# Design review: a helical minibinder against mL44

The target is large ribosomal subunit protein mL44 from Pleocyemata, possibly a single domain of it, and the binder is a 94-residue minibinder. All structures here are computed models, so every effect on binding is a prediction and not a measurement.

Target sequence: MSTCQAVMSGWNYDAELYAFGKRLQEEFDGDALREALTDASYITKEMQRQQELGVSDPGLAMSNNKELAAKGETLITQYCFGYLRAALPLLPEEGISALVDYLLSEDVMSAVGYGIGLRDLILCEEHPPSSSTMARCFHAVVGALSVSSPALQCQAFVRDFVVAQLVGKDIDAIWKVENPMGVLADILHQSGQGEPEPRLIFQSGQETLQAVYHVGVYSDKKFMGSGYGETVETAVKEAAHDVLRKLFQITDSANPLPFGKDADVLPLKTEASVSLDNWSIDKTKNIISC

Starting design: GRRDFEDAEEFLEYYRETDPEAYYVLRYVQSFYDLAREEGNPGWFIVYMERFARRDEELFDYAFEFFERFFDRDDEIYEEVREALEEIRDYFRR

Computed backbone of the complex, before any changes:
């Protein structure tokens, strides 16, 4: 056997797991963390190896991470809903769900897992781990933390590593209202206000490659928002989106998501936010002023 | 006193010998910054660094120094991150 392979295989895994907890400033139960990092493929491979060596009833004392991953995914999902409903009280439940789906996506979950250094710690058959394996292991790490630490500390971990992936993101890029003018019309009707009236404010370079249209949307002759586009249709859609962003308070000037001390006082909401079908201007605004 | 370091490797090696816990953290500070830079979104890194200021002021100072001395000042998010880290430090030094 090559001494290079023996030296590389002699790396102290327990020391690596200790270092992992330290760099995240979290304390894990050692057995729970090791279980979280054990993919089912590793156990399958190790059982096959023992059978090839003649063990008649191979048994590993190791559990795979499926139960911890399921627990972690549930905790992340529940926290993100509770946090975002409370932090974005004017965003309809459809928008909240879209943000949670984004945060729980394989792309986001695997990116966070790579960022906290899971690549070299995961026990699995293929290296580097697939995005699916990485995402599952990140879920399992949260599951392991949940049985190792108080609930509030586990929630802070989820907030700081998962919810933080929304900081600086454009909510319109994550949640696209397909028919923004239709949605706006329904909201205004439910609010007892006039139908939305798009009006061309300016146009420049008509019938050129540099055409620009500026459309304003009005209700009962009051300006509500505006948008630009290369066609009138595009400008109308952008104007409707602008109005919706203002109504839902998801503009760039809206209050930032709370972290640190500000998050400590955020009362998580388990009840669903108002849906688009029931969204009205007067009722929803009273939630904030109270 | 002041300690001269020629590059990031020498900085990290000093902490590996003198403060192994800081060394482990400093090794991963770049990874979180790279994620923030690739997204054009400094928020990931700023939240991560705020955890240190809240929990271990000395470690925050080491990581901030590492960032200031050795991270590429031409990154589009560098100055925003630097300003945010100064605000965090000022807030916690009351």
């Amino acid at each position: 056997m090559s001494t290079c392979q023996a030296v590389m295989s002699g790396w102290n895994y327990d020391a690596e797991l200790y270092a992992f907890g330290k760099r995240l400033q979290e304390e894990f139960d050692g057995d729970a963390l090791r279980e979280a990092l054990t993919d089912a493929s590793y156990i399958t491979k190790e059982m096959q190896r023992q059978q090839e060596l003649g063990v008649s009833d191979p048994g590993l004392a190791m559990s795979n991470n499926k139960e911890l991953a399921a627990k972690g995914e549930t905790l992340i999902t529940q926290y993100c809903f509770g946090y975002l409903r409370a932090a974005l009280p004017l965003l309809p439940e459809e928008g909240i769900s879209a943000l949670v789906d984004y945060l729980l996506s394989e792309d986001v979950m695997s990116a966070v897992g790579y960022g906290i250094g899971l690549r070299d710690l995961i026990l699995c058959e293929e290296h580097p781990p697939s995005s699916s394996t990485m995402a599952r292991c990140f879920h399992a790490v949260v599951g392991a933390l949940s049985v190792s630490s108080p609930a509030l500390q586990c929630q802070a971990f989820v907030r700081d590593f998962v919810v933080a992936q929304l900081v600086g993101k454009d909510i319109d890029a994550i949640w696209k209202v397909e028919n923004p003018m239709g949605v706006l019309a329904d909201i205004l009707h439910q609010s007892g206000q006039g139908e939305p009236e798009p009006r061309l404010i300016f146009q420049s370079g008509q019938e050129t490659l540099q055409a620009v249209y500026h459309v304003g949307v009005y209700s009962d002759k009051k300006f509500m928002g505006s948008g630009y586009g290369e066609t009138v249709e595009t400008a109308v859609k952008e104007a409707a989106h602008d109005v919706l962003r203002k109504l839902f308070q998801i503009t760039d000037s809206a209050n930032p998501l709370p972290f640190g001390k500000d998050a400590d006082v955020l009362p998580l909401k388990t009840e669903a936010s108002v849906s688009l079908d029931n969204w009205s201007i007067d009722k929803t605004k009273n939630i904030i002023s109270c | 006193g002041r300690r001269d370091f020629e590059d990031a490797e020498e900085f990290l090696e000093y902490y590996r010998e003198t403060d192994p816990e800081a060394y482990y953290v400093l090794r991963y500070v770049q990874s979180f910054y790279d994620l923030a830079r690739e997204e054009g979104n400094p928020g990931w890194f700023i939240v991560y660094m705020e955890r240190f200021a809240r929990r271990d002021e000395e470690l925050f100072d080491y990581a901030f120094e590492f960032f200031e001395r050795f991270f590429d000042r031409d990154d589009e998010i560098y100055e925003e991150v630097r300003e945010a880290l100064e605000e965090i430090r000022d807030y916690f030094r009351r």

The starting design meets the target mainly through helices 2 and 3. On helix 2, Glu21, Tyr24, Val25 and Tyr28 lie along the target helix bearing Ala19, Lys22 and Arg23. On helix 3, Trp44, Val47 and Tyr48 cover the target's Asp160 to Gln165 stretch, while Arg51, Phe52 and Arg55 reach its Gln25–Glu26 loop. Binder Arg54 and Tyr91 touch another target loop at Gly260 and Lys261.

## Helix 5 and the target's Lys261 loop

Round 1 pairs Y91K with F92Y. Relative to the running best, here the starting design, they make the predicted interaction much stronger. Binder Tyr91 packs against and hydrogen-bonds to target Lys261; Lys91 instead makes a backbone hydrogen bond to it and a salt bridge to target Asp262. Binder Phe92 has no stable contact, whereas Tyr92 rests against Lys261 and bonds to its backbone. On helix 3, Glu50 and Arg54 also gain contacts with this region.

Better charge pairing and added hydrogen bonding plausibly secure the loop, though neither replacement can be credited alone. Both are carried forward.

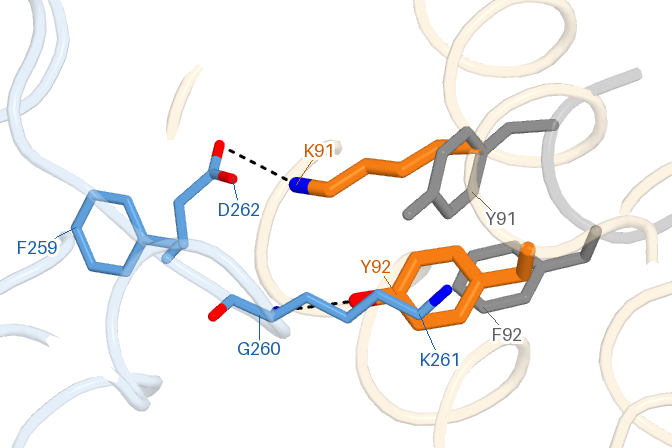
Y91K and F92Y beside target Phe259 to Asp262, with old side chains in gray, new ones in orange and target residues in blue. Here and below, any dashes link polar atoms that lie close in one sampled model; the text follows the consensus of the predictions, so the two can differ.

## Helix 3 and the surface around target Asp160

Round 2 combines R51Y and R54M, and the variant's modelled grip on the target is far looser than before. In the running best, Arg51 forms salt bridges with target Glu26 and Asp160, bonds to the backbone of Leu24 and lies against Phe161. Binder Arg54 pairs with target Asp264. The variant cannot be placed reliably, probably because it strips positive charge from opposite these acidic residues.

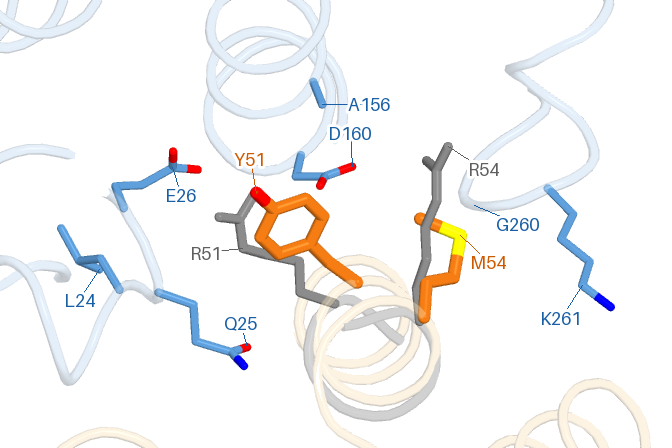
R51Y and R54M laid onto the earlier design's pose, near target Leu24, Glu26, Asp160 and Gly260.

Round 3 introduces V47N and L59F, and predicted engagement of the target wanes sharply. Binder Val47 nestles against target Asp160, Ala164 and Phe259, while Leu59, on helix 4, only grazes target Gln25. No dependable binding mode emerges. A polar amide in a largely nonpolar spot is the likelier cause, but the effects are not separated.

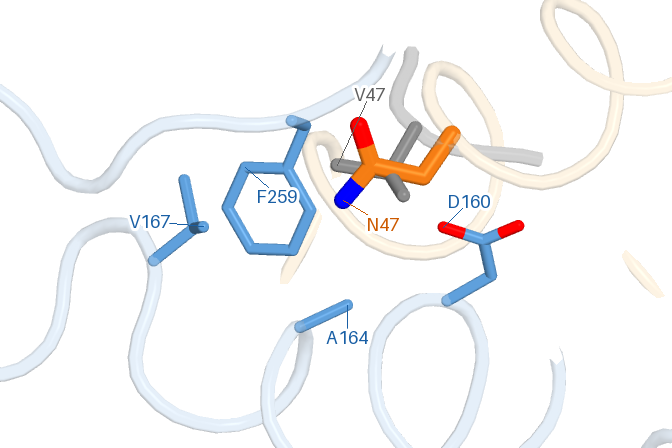
V47N with target Asp160, Ala164, Val167 and Phe259.

The takeaway for E50D, in round 4, is that predicted binding deteriorates. Binder Glu50 leans on target Gly260, and Asp50 makes no lasting contact. Since the charge is the same, the loss seems to come from reach: aspartate is one methylene shorter.

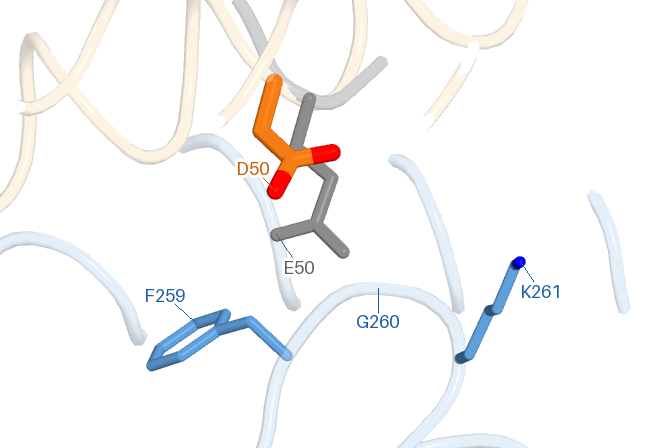
E50D beside target Phe259, Gly260 and Lys261.

Round 5 tries V47A, which makes the computed interaction much weaker than that of the running best. Alanine lacks the branches that let binder Val47 meet target Asp160, Ala164 and Phe259, and the variant finds no well-defined position. Together with round 3, this suggests that the site needs both nonpolar character and enough volume.

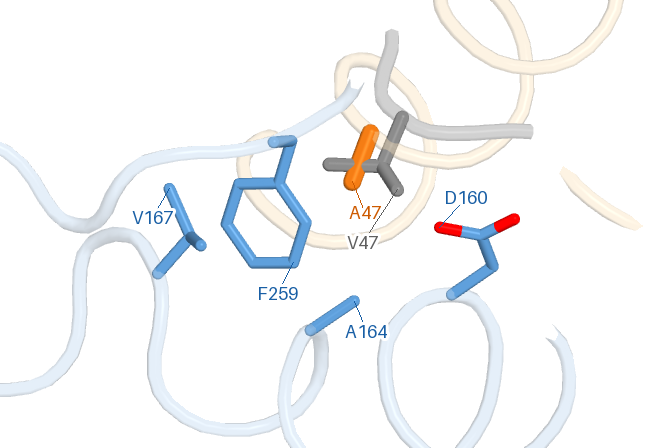
V47A among target Asp160, Ala164, Val167 and Phe259.

Round 6 takes R51Y alone, and its predicted grip is looser than before. Binder Tyr51 keeps the bond to the backbone of target Leu24, hydrogen-bonds to Glu26 and packs against Glu26, Phe157, Asp160 and Phe161. The arginine's salt bridges are gone, however, and binder Arg55 loses its bond to the backbone of target Gln25. Broader packing apparently does not repay the missing charge. The steeper fall in round 2 implies that R54M adds a cost there.

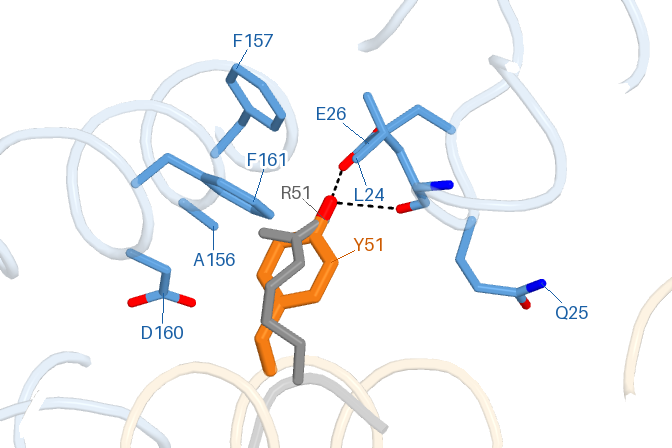
R51Y with target Leu24, Glu26, Phe157, Asp160 and Phe161.

With R51F, in round 7, modelled engagement falls away steeply. Phenylalanine offers target Glu26 and Asp160 neither arginine's charge nor tyrosine's hydroxyl, and the binder's placement becomes uncertain. That hydroxyl may be what limits the damage in round 6.

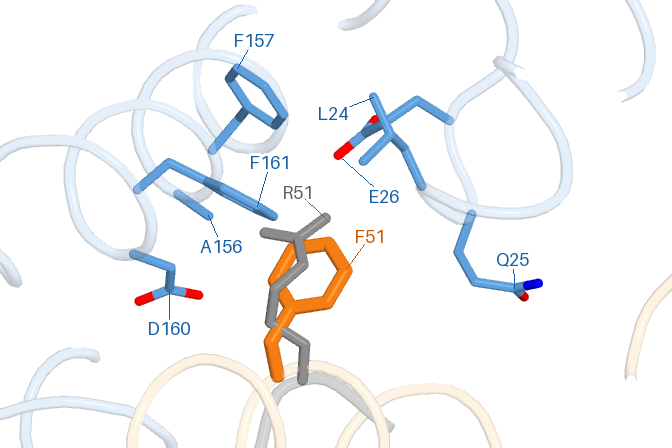
R51F near target Glu26, Phe157, Asp160 and Phe161.

## The flanking helices and the Glu26–Asp160 site

For Y92R, in round 8, the verdict is that predicted binding deteriorates severely. The replacement removes the helix 5 tyrosine that lies against target Lys261 and bonds to its backbone, and no trustworthy arrangement results. A flexible, positive side chain is plausibly a poor substitute for a ring beside a lysine.

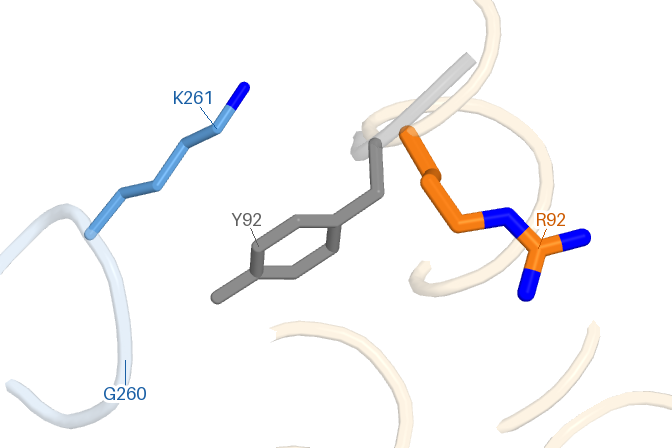
Y92R laid onto the earlier design's pose, beside target Gly260 and Lys261.

In round 9, R51S makes the expected interaction far weaker relative to the running best, and the model leaves the complex unresolved. Serine can hydrogen-bond, but it is neutral and probably too short to span target Glu26 and Asp160 as arginine does. Polarity alone appears insufficient.

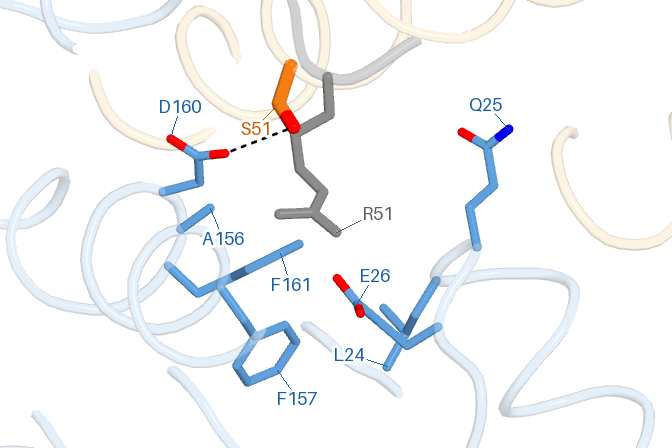
R51S with target Leu24, Glu26, Asp160 and Phe161.

Round 10 places Y24M on helix 2, and the computed grip is about as tight as before. Binder Met24 covers target Ala19 just as Tyr24 does, and binder Arg54 picks up a contact with target Lys261. The small alanine patch seems to accept either a ring or a flexible nonpolar chain. The running best keeps Tyr24.

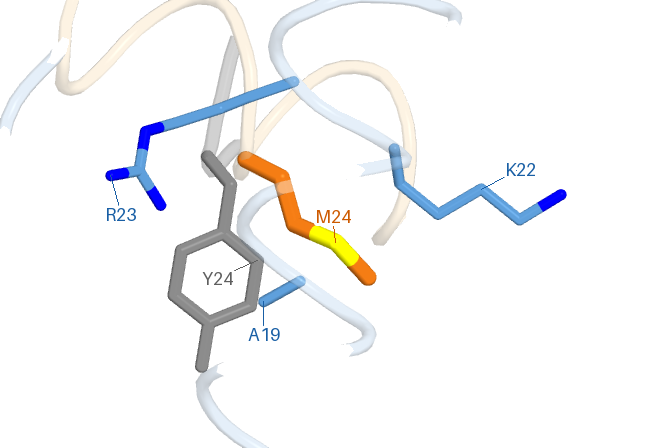
Y24M beside target Ala19, Lys22 and Arg23.

Round 11 tests R51L, and predicted engagement drops greatly. Leucine might mimic the nonpolar stem that arginine lays against target Phe161, but it has nothing to pair with the carboxylates of Glu26 and Asp160. The binder has no convincing fit to examine.

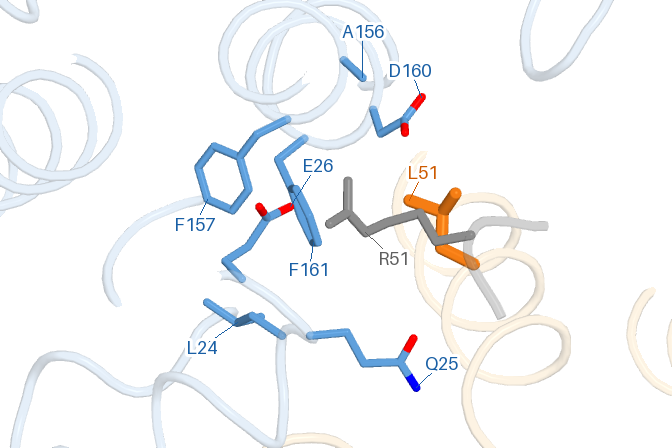
R51L among target Leu24, Glu26, Asp160 and Phe161.

The takeaway for Y28F, in round 12, is that predicted binding improves. On helix 2, Tyr28 hydrogen-bonds to target Arg23 and packs against Arg23, Ile116 and Gly117. Phe28 gives up that bond and sits against target Arg23, Leu24, Gly115 and Ile116. Binder Tyr48 gains a hydrogen bond to the Arg23 backbone, while binder Phe32 loses touch with Ile116.

A plain ring may settle better into this partly nonpolar site, so a modelled hydrogen bond is not always worth preserving. Y28F joins the running best.

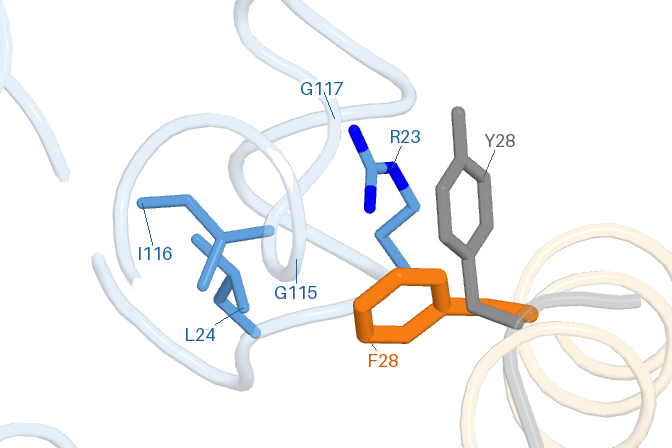
Y28F with target Arg23, Leu24, Gly115, Ile116 and Gly117.

## Contacts at the target's Gln25 and Lys261 loops

Round 13 combines R51A and D56S, which make the predicted interaction weaker relative to the running best. Binder Ala51 still touches target Asp160 but loses arginine's salt bridges and hydrogen bond. In the loop after helix 3, Asp56 only brushes target Gln25, and Ser56 has no persistent contact. Contacts along helix 2 also reshuffle.

Lost charge at position 51 again fits the decline. The contacts do not explain why it is milder than with serine or leucine, and both D56S and the inherited Y28F complicate that comparison.

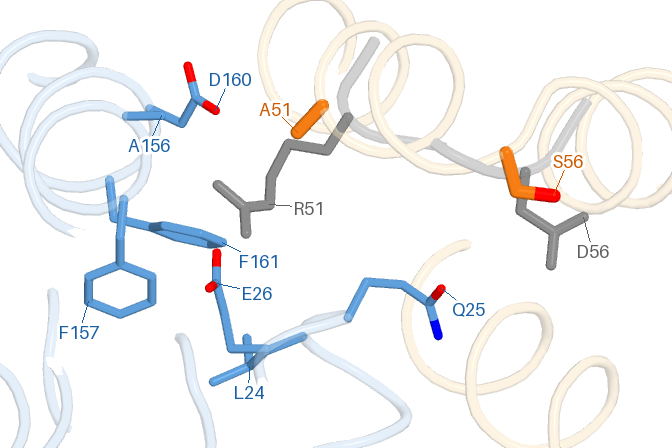
R51A and D56S near target Gln25, Glu26, Asp160 and Phe161.

In round 14, the R51W variant's modelled grip is much looser than before. No reliable placement remains once tryptophan displaces the arginine between target Glu26 and Asp160. The indole is uncharged, and its rigid bulk may also be hard to accommodate.

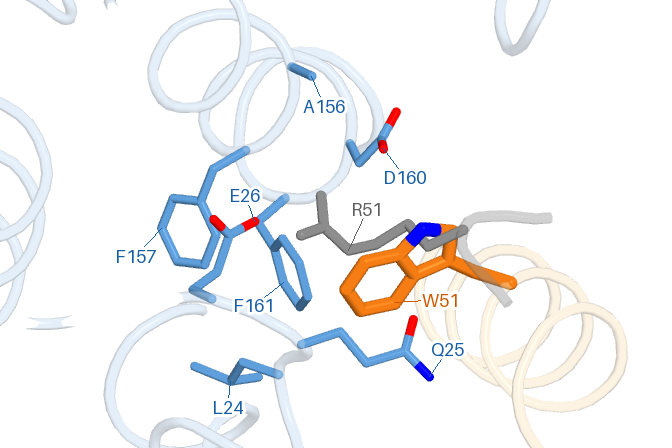
R51W with target Glu26, Phe157, Asp160 and Phe161.

Round 15 brings R55E, and computed engagement wanes. Binder Arg55, at the end of helix 3, bonds to the backbone of target Gln25 and pairs with Glu26. Glu55 holds no steady contact, and binder Arg54 loses its bond to the backbone of target Gly260. Reversing the charge probably turns attraction to Glu26 into repulsion.

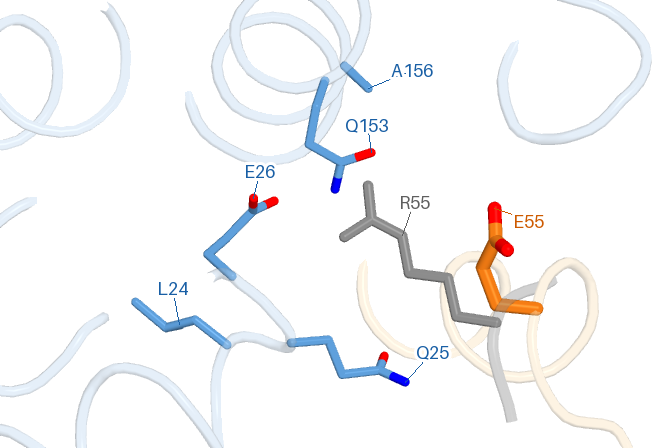
R55E beside target Gln25, Glu26, Gln153 and Ala156.

For F52V, in round 16, the upshot is that predicted binding improves greatly. On helix 3, Phe52 presses against target Gln25, which Val52 scarcely reaches. Elsewhere, binder Trp44 gains packing with target Val112 and Gly115, and binder Tyr24 with target Lys22. Binder Val25 leaves target Arg23, and binder Phe28 and Phe32 leave Gly115.

Removing a bulky ring beside a polar loop may let the helices seat better, though this mix of gains and losses does not clearly explain so large an effect. F52V is carried forward.

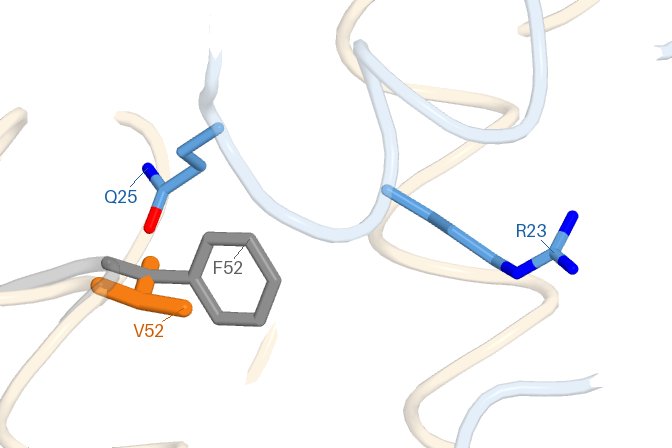
F52V with target Arg23 and Gln25.

In round 17, Y92L makes the modelled interaction weaker relative to the running best. Binder Leu92 keeps neither tyrosine's packing against target Lys261 nor its bond to that residue's backbone. Helix 2 gains some packing, but binder Trp44 loses a bond to the backbone of target Asp160. As in round 8, a ring tipped with a hydroxyl appears to suit this loop better.

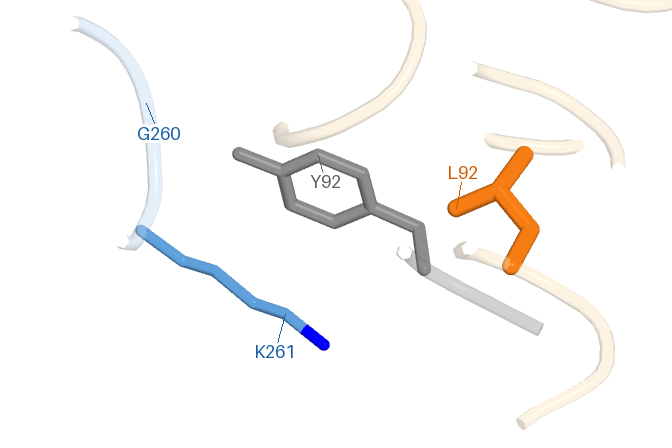
Y92L beside target Gly260 and Lys261.

## The whole interface

The best design of the series is the round 16 variant, which carries Y28F, F52V, Y91K and F92Y. It ranks far above the start in predicted binding, and its interface is modelled with confidence.

Final design: GRRDFEDAEEFLEYYRETDPEAYYVLRFVQSFYDLAREEGNPGWFIVYMERVARRDEELFDYAFEFFERFFDRDDEIYEEVREALEEIRDKYRR

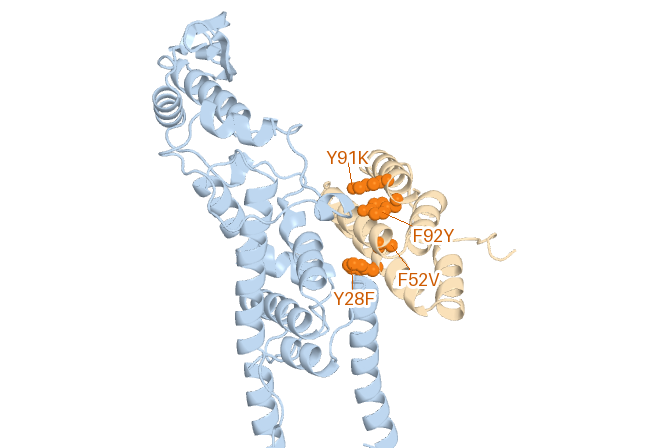
The final complex, with the target in pale blue, the binder in pale orange and side chains that differ from the start as orange spheres.

The predictions favor a helix 3 that answers the target's acidic residues with arginines. Binder Arg51, between target Glu26 and Asp160, has the strongest support, since every small, aliphatic or aromatic alternative tried fares worse. Binder Arg55 suits target Glu26, and Arg54, tested only in a paired replacement, suits target Asp264. Alongside them, the models prefer a branched nonpolar valine at 47 and glutamate's reach at 50. Binder Trp44 and Tyr48 supply packing and hydrogen bonds around target Phe161, although no round varies them.

On the binder's flanks, the predictions favor phenylalanine at 28, accept tyrosine or methionine at 24, and prefer Tyr92 against target Lys261, accompanied by Lys91 facing target Asp262. They argue against a neutral residue at binder position 51, an acid at 55, a smaller or polar side chain at 47, arginine or leucine at 92, and a bulky phenylalanine at 52, where valine ranks much higher.